# Nanobody mutants against an SCP domain-containing protein

The target, an SCP domain-containing protein: MLVQLLLTTIVFQVLQQPIKGQDCLSTHNYLRALHGTPPLEYDEGLERFALKRAQYMASTDIFEHPKRLRYGENLYWRKGSVPTCQDAVMNWYNEISLYQYSWPRYSPKTGHFTQIVWRDTQKIGCAAAQSPRTERIYIACNYYPPGNVRGFFKQNVAYPSYGQSSK

The starting nanobody, numbered sequentially: EVQLVESGGGLVQAGGSLRLSCAASGFTVSDYTMDWYRQAPGKQRVVVASIGTDGDIIYSNSVKGRFTISRDNAKNTVYLQMNSLKPEDTAVYYCAAIPQIEGGLLERYWGQGTQVTVSS

Predicted starting complex, target first:
């Protein structure tokens, strides 16, 4: 009886996510459209991977990329209120103000933005999990093919159409 | 140092099969994500299959169920088994290795490509 209740509670907590994957997809595709970039498709395999990533961060409170990147990855956390995926995506996208289009390259200060609009990326999956210790809510989005490939920024990170004439 | 050499391309009738090989040197194929890309005439190079270091696999929707990526660590080789080939599968096929440099920054190495032509 008690063991069964604990297992049921653990399963519900693991399976529940505070974000909606379609919110992640629609927000990305809105921003990608501003850059003339093809829309992403949502991928349930990437979502399951993102869930493992979010659960790892929630269980350890270690906020970092894995030792070996399999997929592109954007990470976010918040405490005190439940974030939407739009909150995370807009936080990442706002790095555009730091991106130097005249010198297109990787920077840790702009790597989230460049991944969002990366032209060659086709698929996305996102998930979230909450730390029982700190109450931080971690969000991970994973991308395939990964963005932020050295030498490929110019062709993959376009100017937004609303702020620039046609190139 | 790092080399990827594709082979096994050719001309095949629609509905037929081919197996592509990607022999690697200068690194161990199990240490990196290994991808197959293809480039149709006048089109952008696009990914069709990927195998990760943990053996996890992803396919593009256009090839899922027809193509199988695999890895033989003893031969340091990645394969693409292509079944039920269609004329729209006609392309140059490229093997790629995707090492991580640092943080979120990646590198991508290409092979020279092998031509696959599917006649109707």
């Amino acid at each position: 009886m008690l063991v069964q209740l604990l297992l049921t509670t653990i399963v519900f907590q693991v399976l529940q996510q505070p974000i909606k994957g379609q919110d992640c997809l629609s927000t990305h595709n809105y921003l990608r459209a501003l850059h003339g970039t093809p829309p992403l498709e949502y991928d349930e395999g990437l979502e399951r991977f993102a869930l493992k990533r979010a659960q790892y961060m929630a269980s350890t409170d270690i906020f970092e990329h894995p030792k070996r990147l399999r997929y592109g990855e954007n990470l976010y956390w918040r405490k005190g209120s439940v974030p939407t995926c739009q909150d995370a995506v807009m936080n990442w996208y706002n790095e555009i103000s730091l991106y130097q289009y005249s010198w297109p390259r990787y920077s840790p200060k702009t790597g989230h933005f460049t991944q969002i609009v990366w032209r060659d990326t086709q698929k996305i999956g996102c998930a979230a999990a909450q730390s029982p210790r700190t109450e931080r809510i971690y969000i991970a989005c994973n991308y395939y093919p990964p963005g932020n490939v050295r030498g490929f920024f110019k062709q993959n990170v376009a100017y937004p159409s609303y702020g620039q004439s046609s190139k | 140092e790092v080399q990827l050499v594709e082979s096994g391309g050719g001309l095949v009738q629609a509905g037929g099969s081919l197996r592509l090989s990607c022999a690697a040197s200068g690194f161990t194929v199990s240490d990196y994500t290994m991808d197959w890309y293809r480039q149709a005439p006048g089109k952008q190079r696009v990914v069709v299959a990927s195998i990760g270091t943990d053996g996890d696999i992803i396919y593009s929707n256009s090839v899922k169920g027809r193509f199988t990526i695999s890895r033989d660590n003893a031969k340091n080789t990645v394969y693409l088994q292509m079944n039920s080939l269609k004329p729209e599968d006609t392309a140059v096929y490229y093997c790629a290795a995707i090492p991580q440099i640092e943080g979120g920054l990646l590198e991508r190495y290409w092979g020279q490509g092998t031509q696959v032509t599917v006649s109707s």

All structures and effects here were computed from predicted complexes, not measured.

## Contacts around the target's R68–Y71 loop

The predicted affinity conferred by D31N and D56N trailed far behind that of the starting design, which remained the reference. Binder D31 had hydrogen-bonded through its backbone to target R68, while D56 had formed a salt bridge with target R70 and a hydrogen bond to Y71. The mutant could not be placed reliably on the target. Removing negative charge beside these arginines may have been costly, but neither mutation was tested alone.

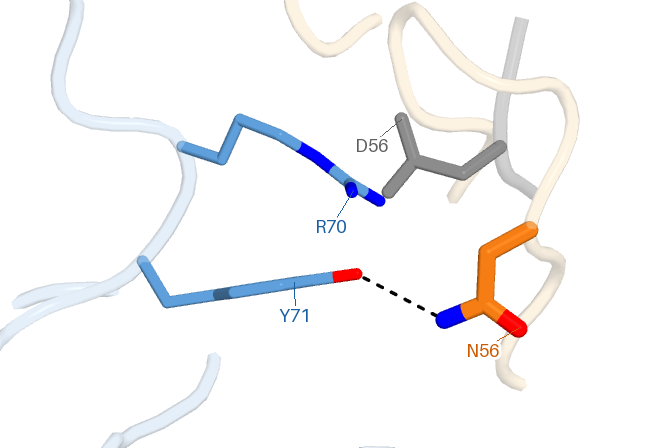
D56N beside target R70 and Y71, with the old side chain in gray, the new one in orange and target residues in blue. Here and below, any dashes link polar atoms that lie close in one sampled model; the discussion ignores those that don't recur across predictions.

The T33N/L106W variant's affinity was estimated to be far higher than that of the reference, which it replaced. Binder T33 had only grazed the loop, whereas N33 rested against target R70 and hydrogen-bonded to its backbone. In CDR3, W106 kept leucine's contacts with target L69, P146 and V149 and its backbone bonds to N148 and R150, while the larger ring also reached R70 and Y71. Either mutation could have contributed.

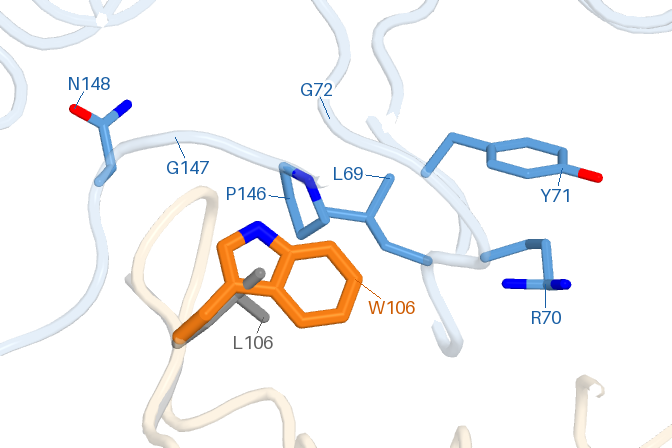
L106W among target L69, R70, Y71 and P146.

Next came Q100N, which was predicted to improve binding and was carried forward. Both amides lay against target L69 and hydrogen-bonded to its backbone. Elsewhere, binder E107 replaced I101 in packing against target R150. The shorter asparagine may have held the same bond with less flexibility, though the contacts did not clearly explain the gain.

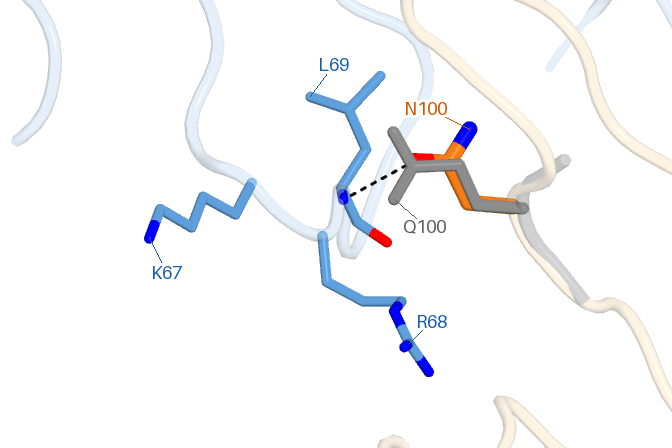
Q100N beside target K67, R68 and L69.

The modelled affinity conferred by I58D and W106F fell far below that of the reference. At binder position 58, nonpolar contacts with target L46, Y71 and Y144 gave way to a salt bridge with R70 and a hydrogen bond to Y71. Binder F106 touched target G72 but no longer reached R70 or Y71, and binder D31, D56 and N61 lost hydrogen bonds. Reduced packing at either mutated position could have explained the drop.

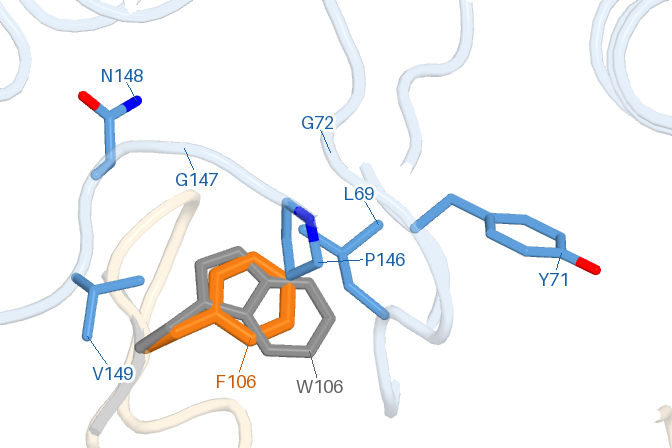
W106F among target L69, Y71, G72, P146 and V149.

## CDR3 near target Y106 and R150

The D35L/L105V variant's affinity was estimated to be far lower than that of the reference. Binder D35 had lightly touched target Y144, and binder L105 had rested against target Y106 and R150. Shorter, branched valine might have fallen short of that pair, or leucine might have fitted poorly at 35, but no dependable model of the complex emerged to settle this.

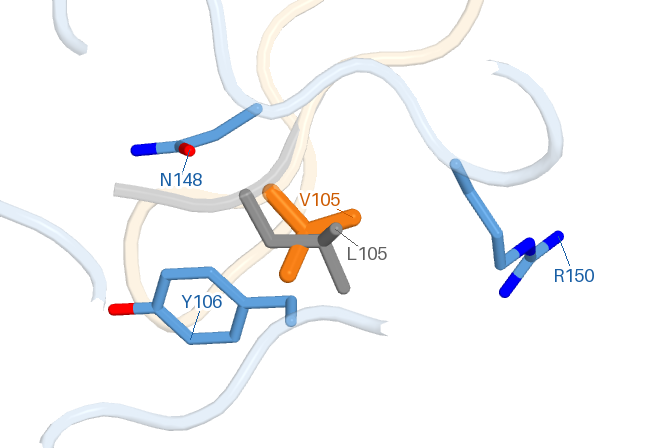
L105V near target Y106, N148 and R150.

I101E, in turn, tended to worsen predicted binding. Binder I101 had only brushed target R150. Although glutamate can pair with arginine, E101 made no lasting contact with the target, so the added charge apparently found no partner. So small a change in contacts left the loss largely unexplained.

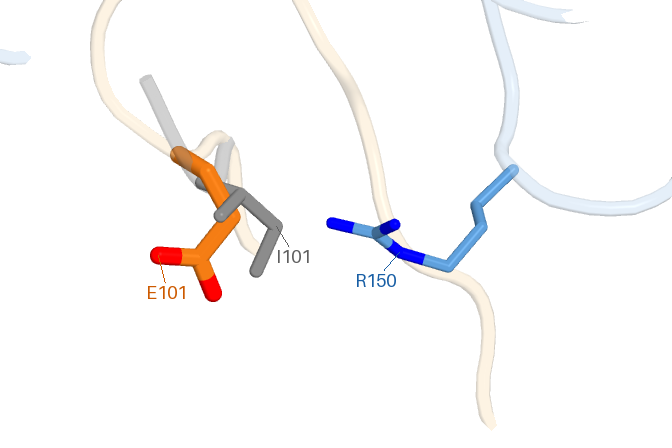
I101E near target R150.

The computed affinity conferred by G104P and L105F lagged far behind that of the reference. Binder P104 pressed against target H65 and Y106, where glycine had made little contact, and F105 kept leucine's partners. Farther away, binder V47, I58 and Y59 lost contacts with target Y144, L46 and K123, respectively. A stiffer, bulkier CDR3 may have shifted the whole nanobody.

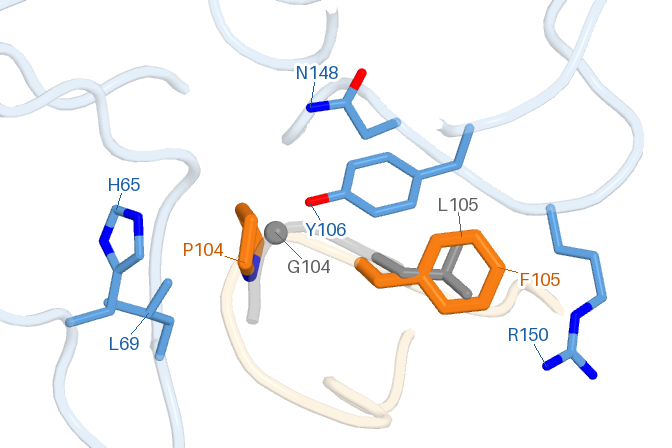
G104P and L105F beside target H65, Y106 and R150.

## The surface from target R70 to R150

The I58D/P99K variant's affinity was estimated to be higher than that of the reference, and both mutations were kept. Binder D58 again traded nonpolar packing for a salt bridge with target R70 and a hydrogen bond to Y71, while position 99 had no persistent target contact before or after. Binder N33 and D35 gained contacts with target Y144, as did binder Y37 with target P145, although binder D31 and D56 lost hydrogen bonds. Neither mutation was isolated, but the result pointed to W106F as the likelier problem in the earlier I58D mutant.

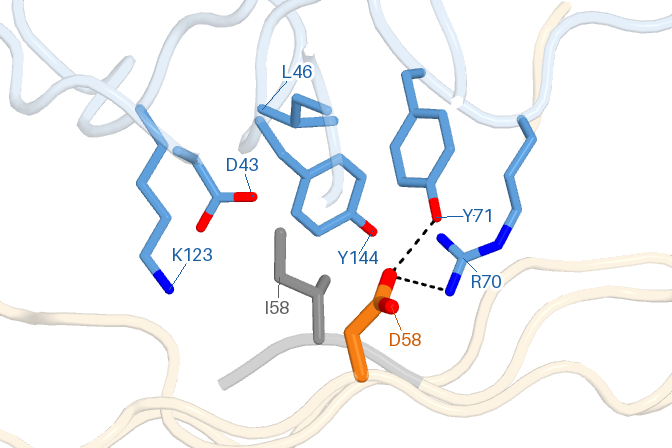
I58D among target L46, R70, Y71 and Y144.

Then came L105F with W106R, which was predicted to worsen binding greatly. Binder L105 had lain against target Y106 and R150, and W106 had spanned target L69 to Y71, P146 and V149. The mutant's position on the target was too uncertain to assign contacts. A positive charge plausibly suited this largely nonpolar, arginine-flanked patch poorly, though L105F may also have contributed.

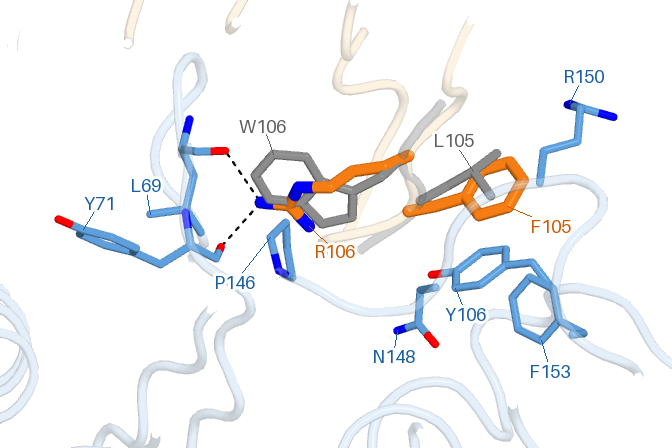
W106R and L105F near target L69, Y71, Y106, P146 and R150.

The predicted affinity conferred by N33I and L105Y roughly equalled that of the reference, which stayed unchanged. Binder I33 still leaned on target R70 but could not make asparagine's hydrogen bonds to R70 and Y144. Binder Y105 kept the contacts with target Y106 and R150, and the G104 backbone gained a bond to target N148. Both positions may have been tolerant, or opposing effects may have cancelled.

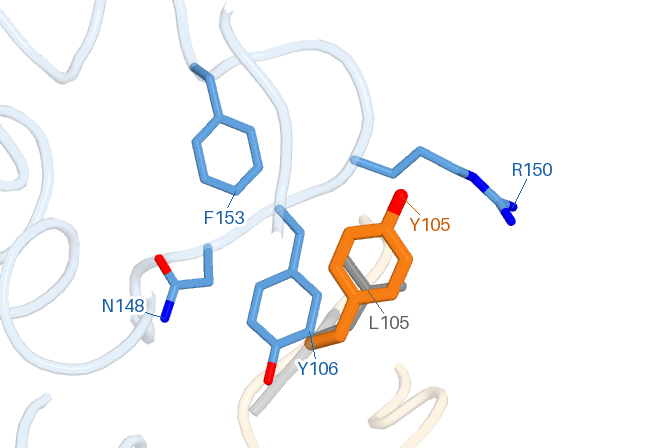
L105Y beside target Y106, N148, R150 and F153.

The W106Y variant's affinity was estimated to be far lower than that of the reference. Tyrosine preserved the backbone pairing with target N148 and R150 and added a hydrogen bond to the backbone of Y71, but gave up packing against R70 and Y71. Binder N33 also lost its bond to target Y144, and D56 its packing against target R70. This single mutation suggested that tryptophan's broad ring was worth more here than an extra polar bond.

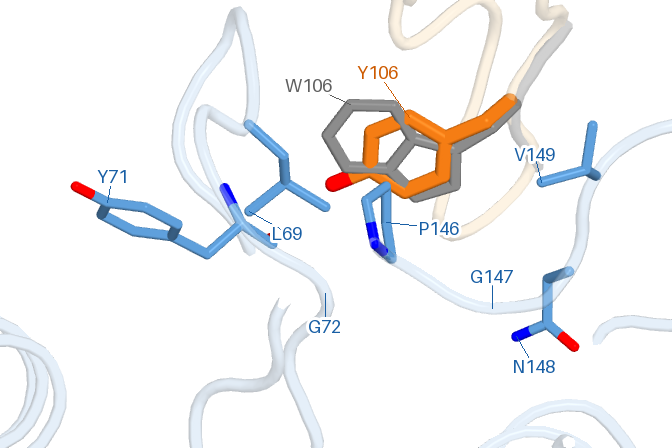
W106Y among target L69, Y71, P146 and V149.

G52A with W106F followed, a pair expected to weaken binding sharply. Binder A52 settled against target R70, which glycine had scarcely reached, while F106 lost R70 and picked up target G72. Binder D58 lost its salt bridge with target R70 and its bond to Y71. The new methyl group may have displaced the arginine, and the smaller ring may have supported it less well.

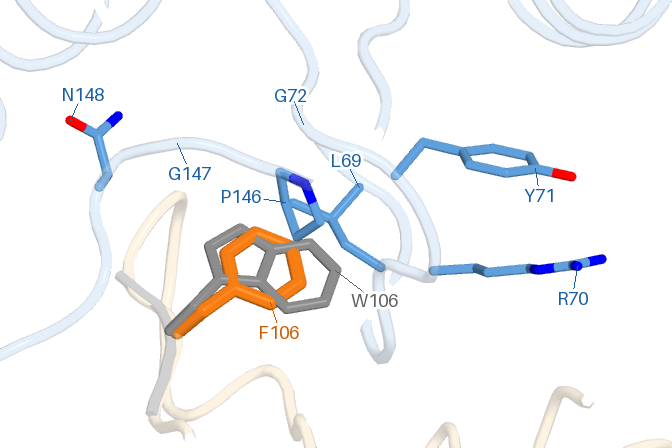
W106F beside target L69, R70, Y71, G72 and P146.

The modelled affinity conferred by N100Q and W106Y trailed that of the reference by a wide margin. Binder Q100 extended its hydrogen bonding from the backbone of target L69 to those of P66 and R68. Binder Y106 bonded to the backbones of target L69 and Y71 but lost tryptophan's packing along that loop, and binder N33 lost its hydrogen bonds. Both residues had been less favored in single comparisons, and the extra bonds apparently did not compensate.

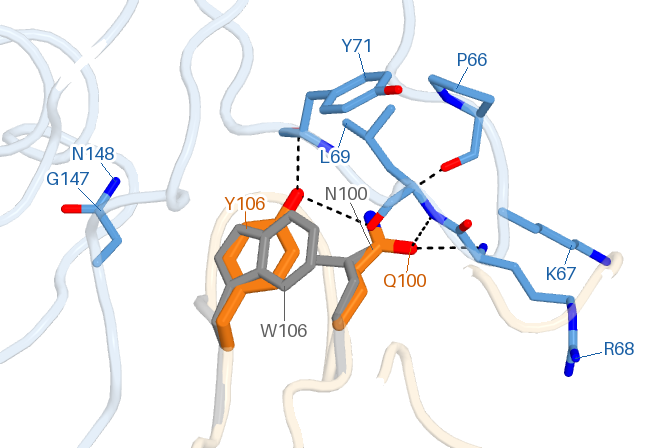
W106Y and N100Q near target P66, R68, L69 and Y71.

## Side chains facing target Y144, L69 and V149

The S50H/Y59W variant's affinity was estimated to be far below that of the reference. Binder S50 had hydrogen-bonded to target R70 and Y144, whereas H50 kept only the packing against Y144. Binder W59, like tyrosine, merely skimmed target K123. Binder D54 gained a salt bridge with target R70, but N33 and D56 stopped packing against that arginine, and binder K99 came near the like-charged target R68. Histidine may have crowded a site better suited to serine.

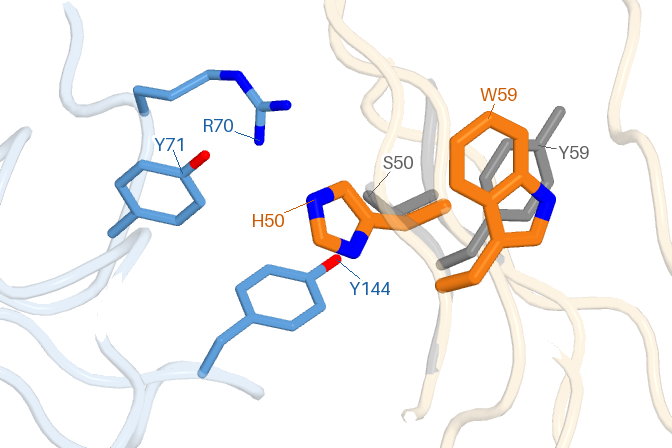
S50H and Y59W with target R70, Y71 and Y144.

N100L with R108K likewise tended to reduce predicted binding greatly. Binder L100 still touched target L69 but had no amide to bond with its backbone. Binder R108 had rested on target V149, which lysine only grazed. Several CDR1 and CDR2 contacts also rearranged, with N33 and D35 losing interactions with target Y144. Either mutation could have been responsible.

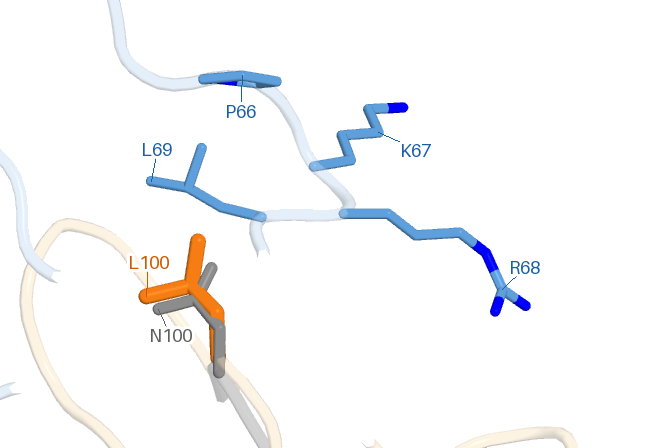
N100L beside target P66, K67, R68 and L69.

## The whole interface

The best design carried T33N, I58D, P99K, Q100N and L106W. Its interface was modelled with confidence, and it was predicted to bind far better than the starting nanobody.

Its sequence: EVQLVESGGGLVQAGGSLRLSCAASGFTVSDYNMDWYRQAPGKQRVVVASIGTDGDIDYSNSVKGRFTISRDNAKNTVYLQMNSLKPEDTAVYYCAAIKNIEGGLWERYWGQGTQVTVSS

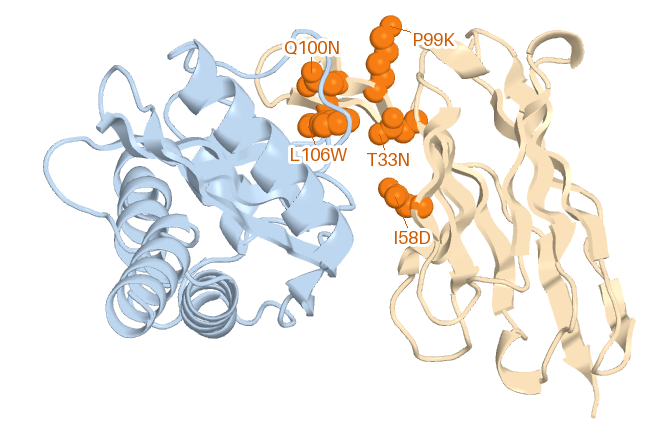
The final complex, with the target in pale blue, the binder in pale orange and side chains that differ from the start as orange spheres.

The predictions most clearly favored tryptophan at binder position 106, bridging target L69 to Y71, P146 and V149 while its backbone paired with N148 and R150. They also favored a short amide at 100 against the backbone of target L69. With less direct support, they favored acidic D56 and D58 around target R70, a small polar S50 beside target Y144, and R108 against target V149. Leucine served at 105 and asparagine at 33, although tyrosine and isoleucine, respectively, were tolerated together.

The predictions disfavored smaller or charged replacements for binder W106, and glutamate at 101. Neutralizing 31 and 56, enlarging 50 or 52, and placing leucine at 35 or 100, proline at 104, or valine or phenylalanine at 105 all fared poorly, but were tested only in double mutants. Added hydrogen bonds did not make up for lost packing along the target's L69–Y71 stretch.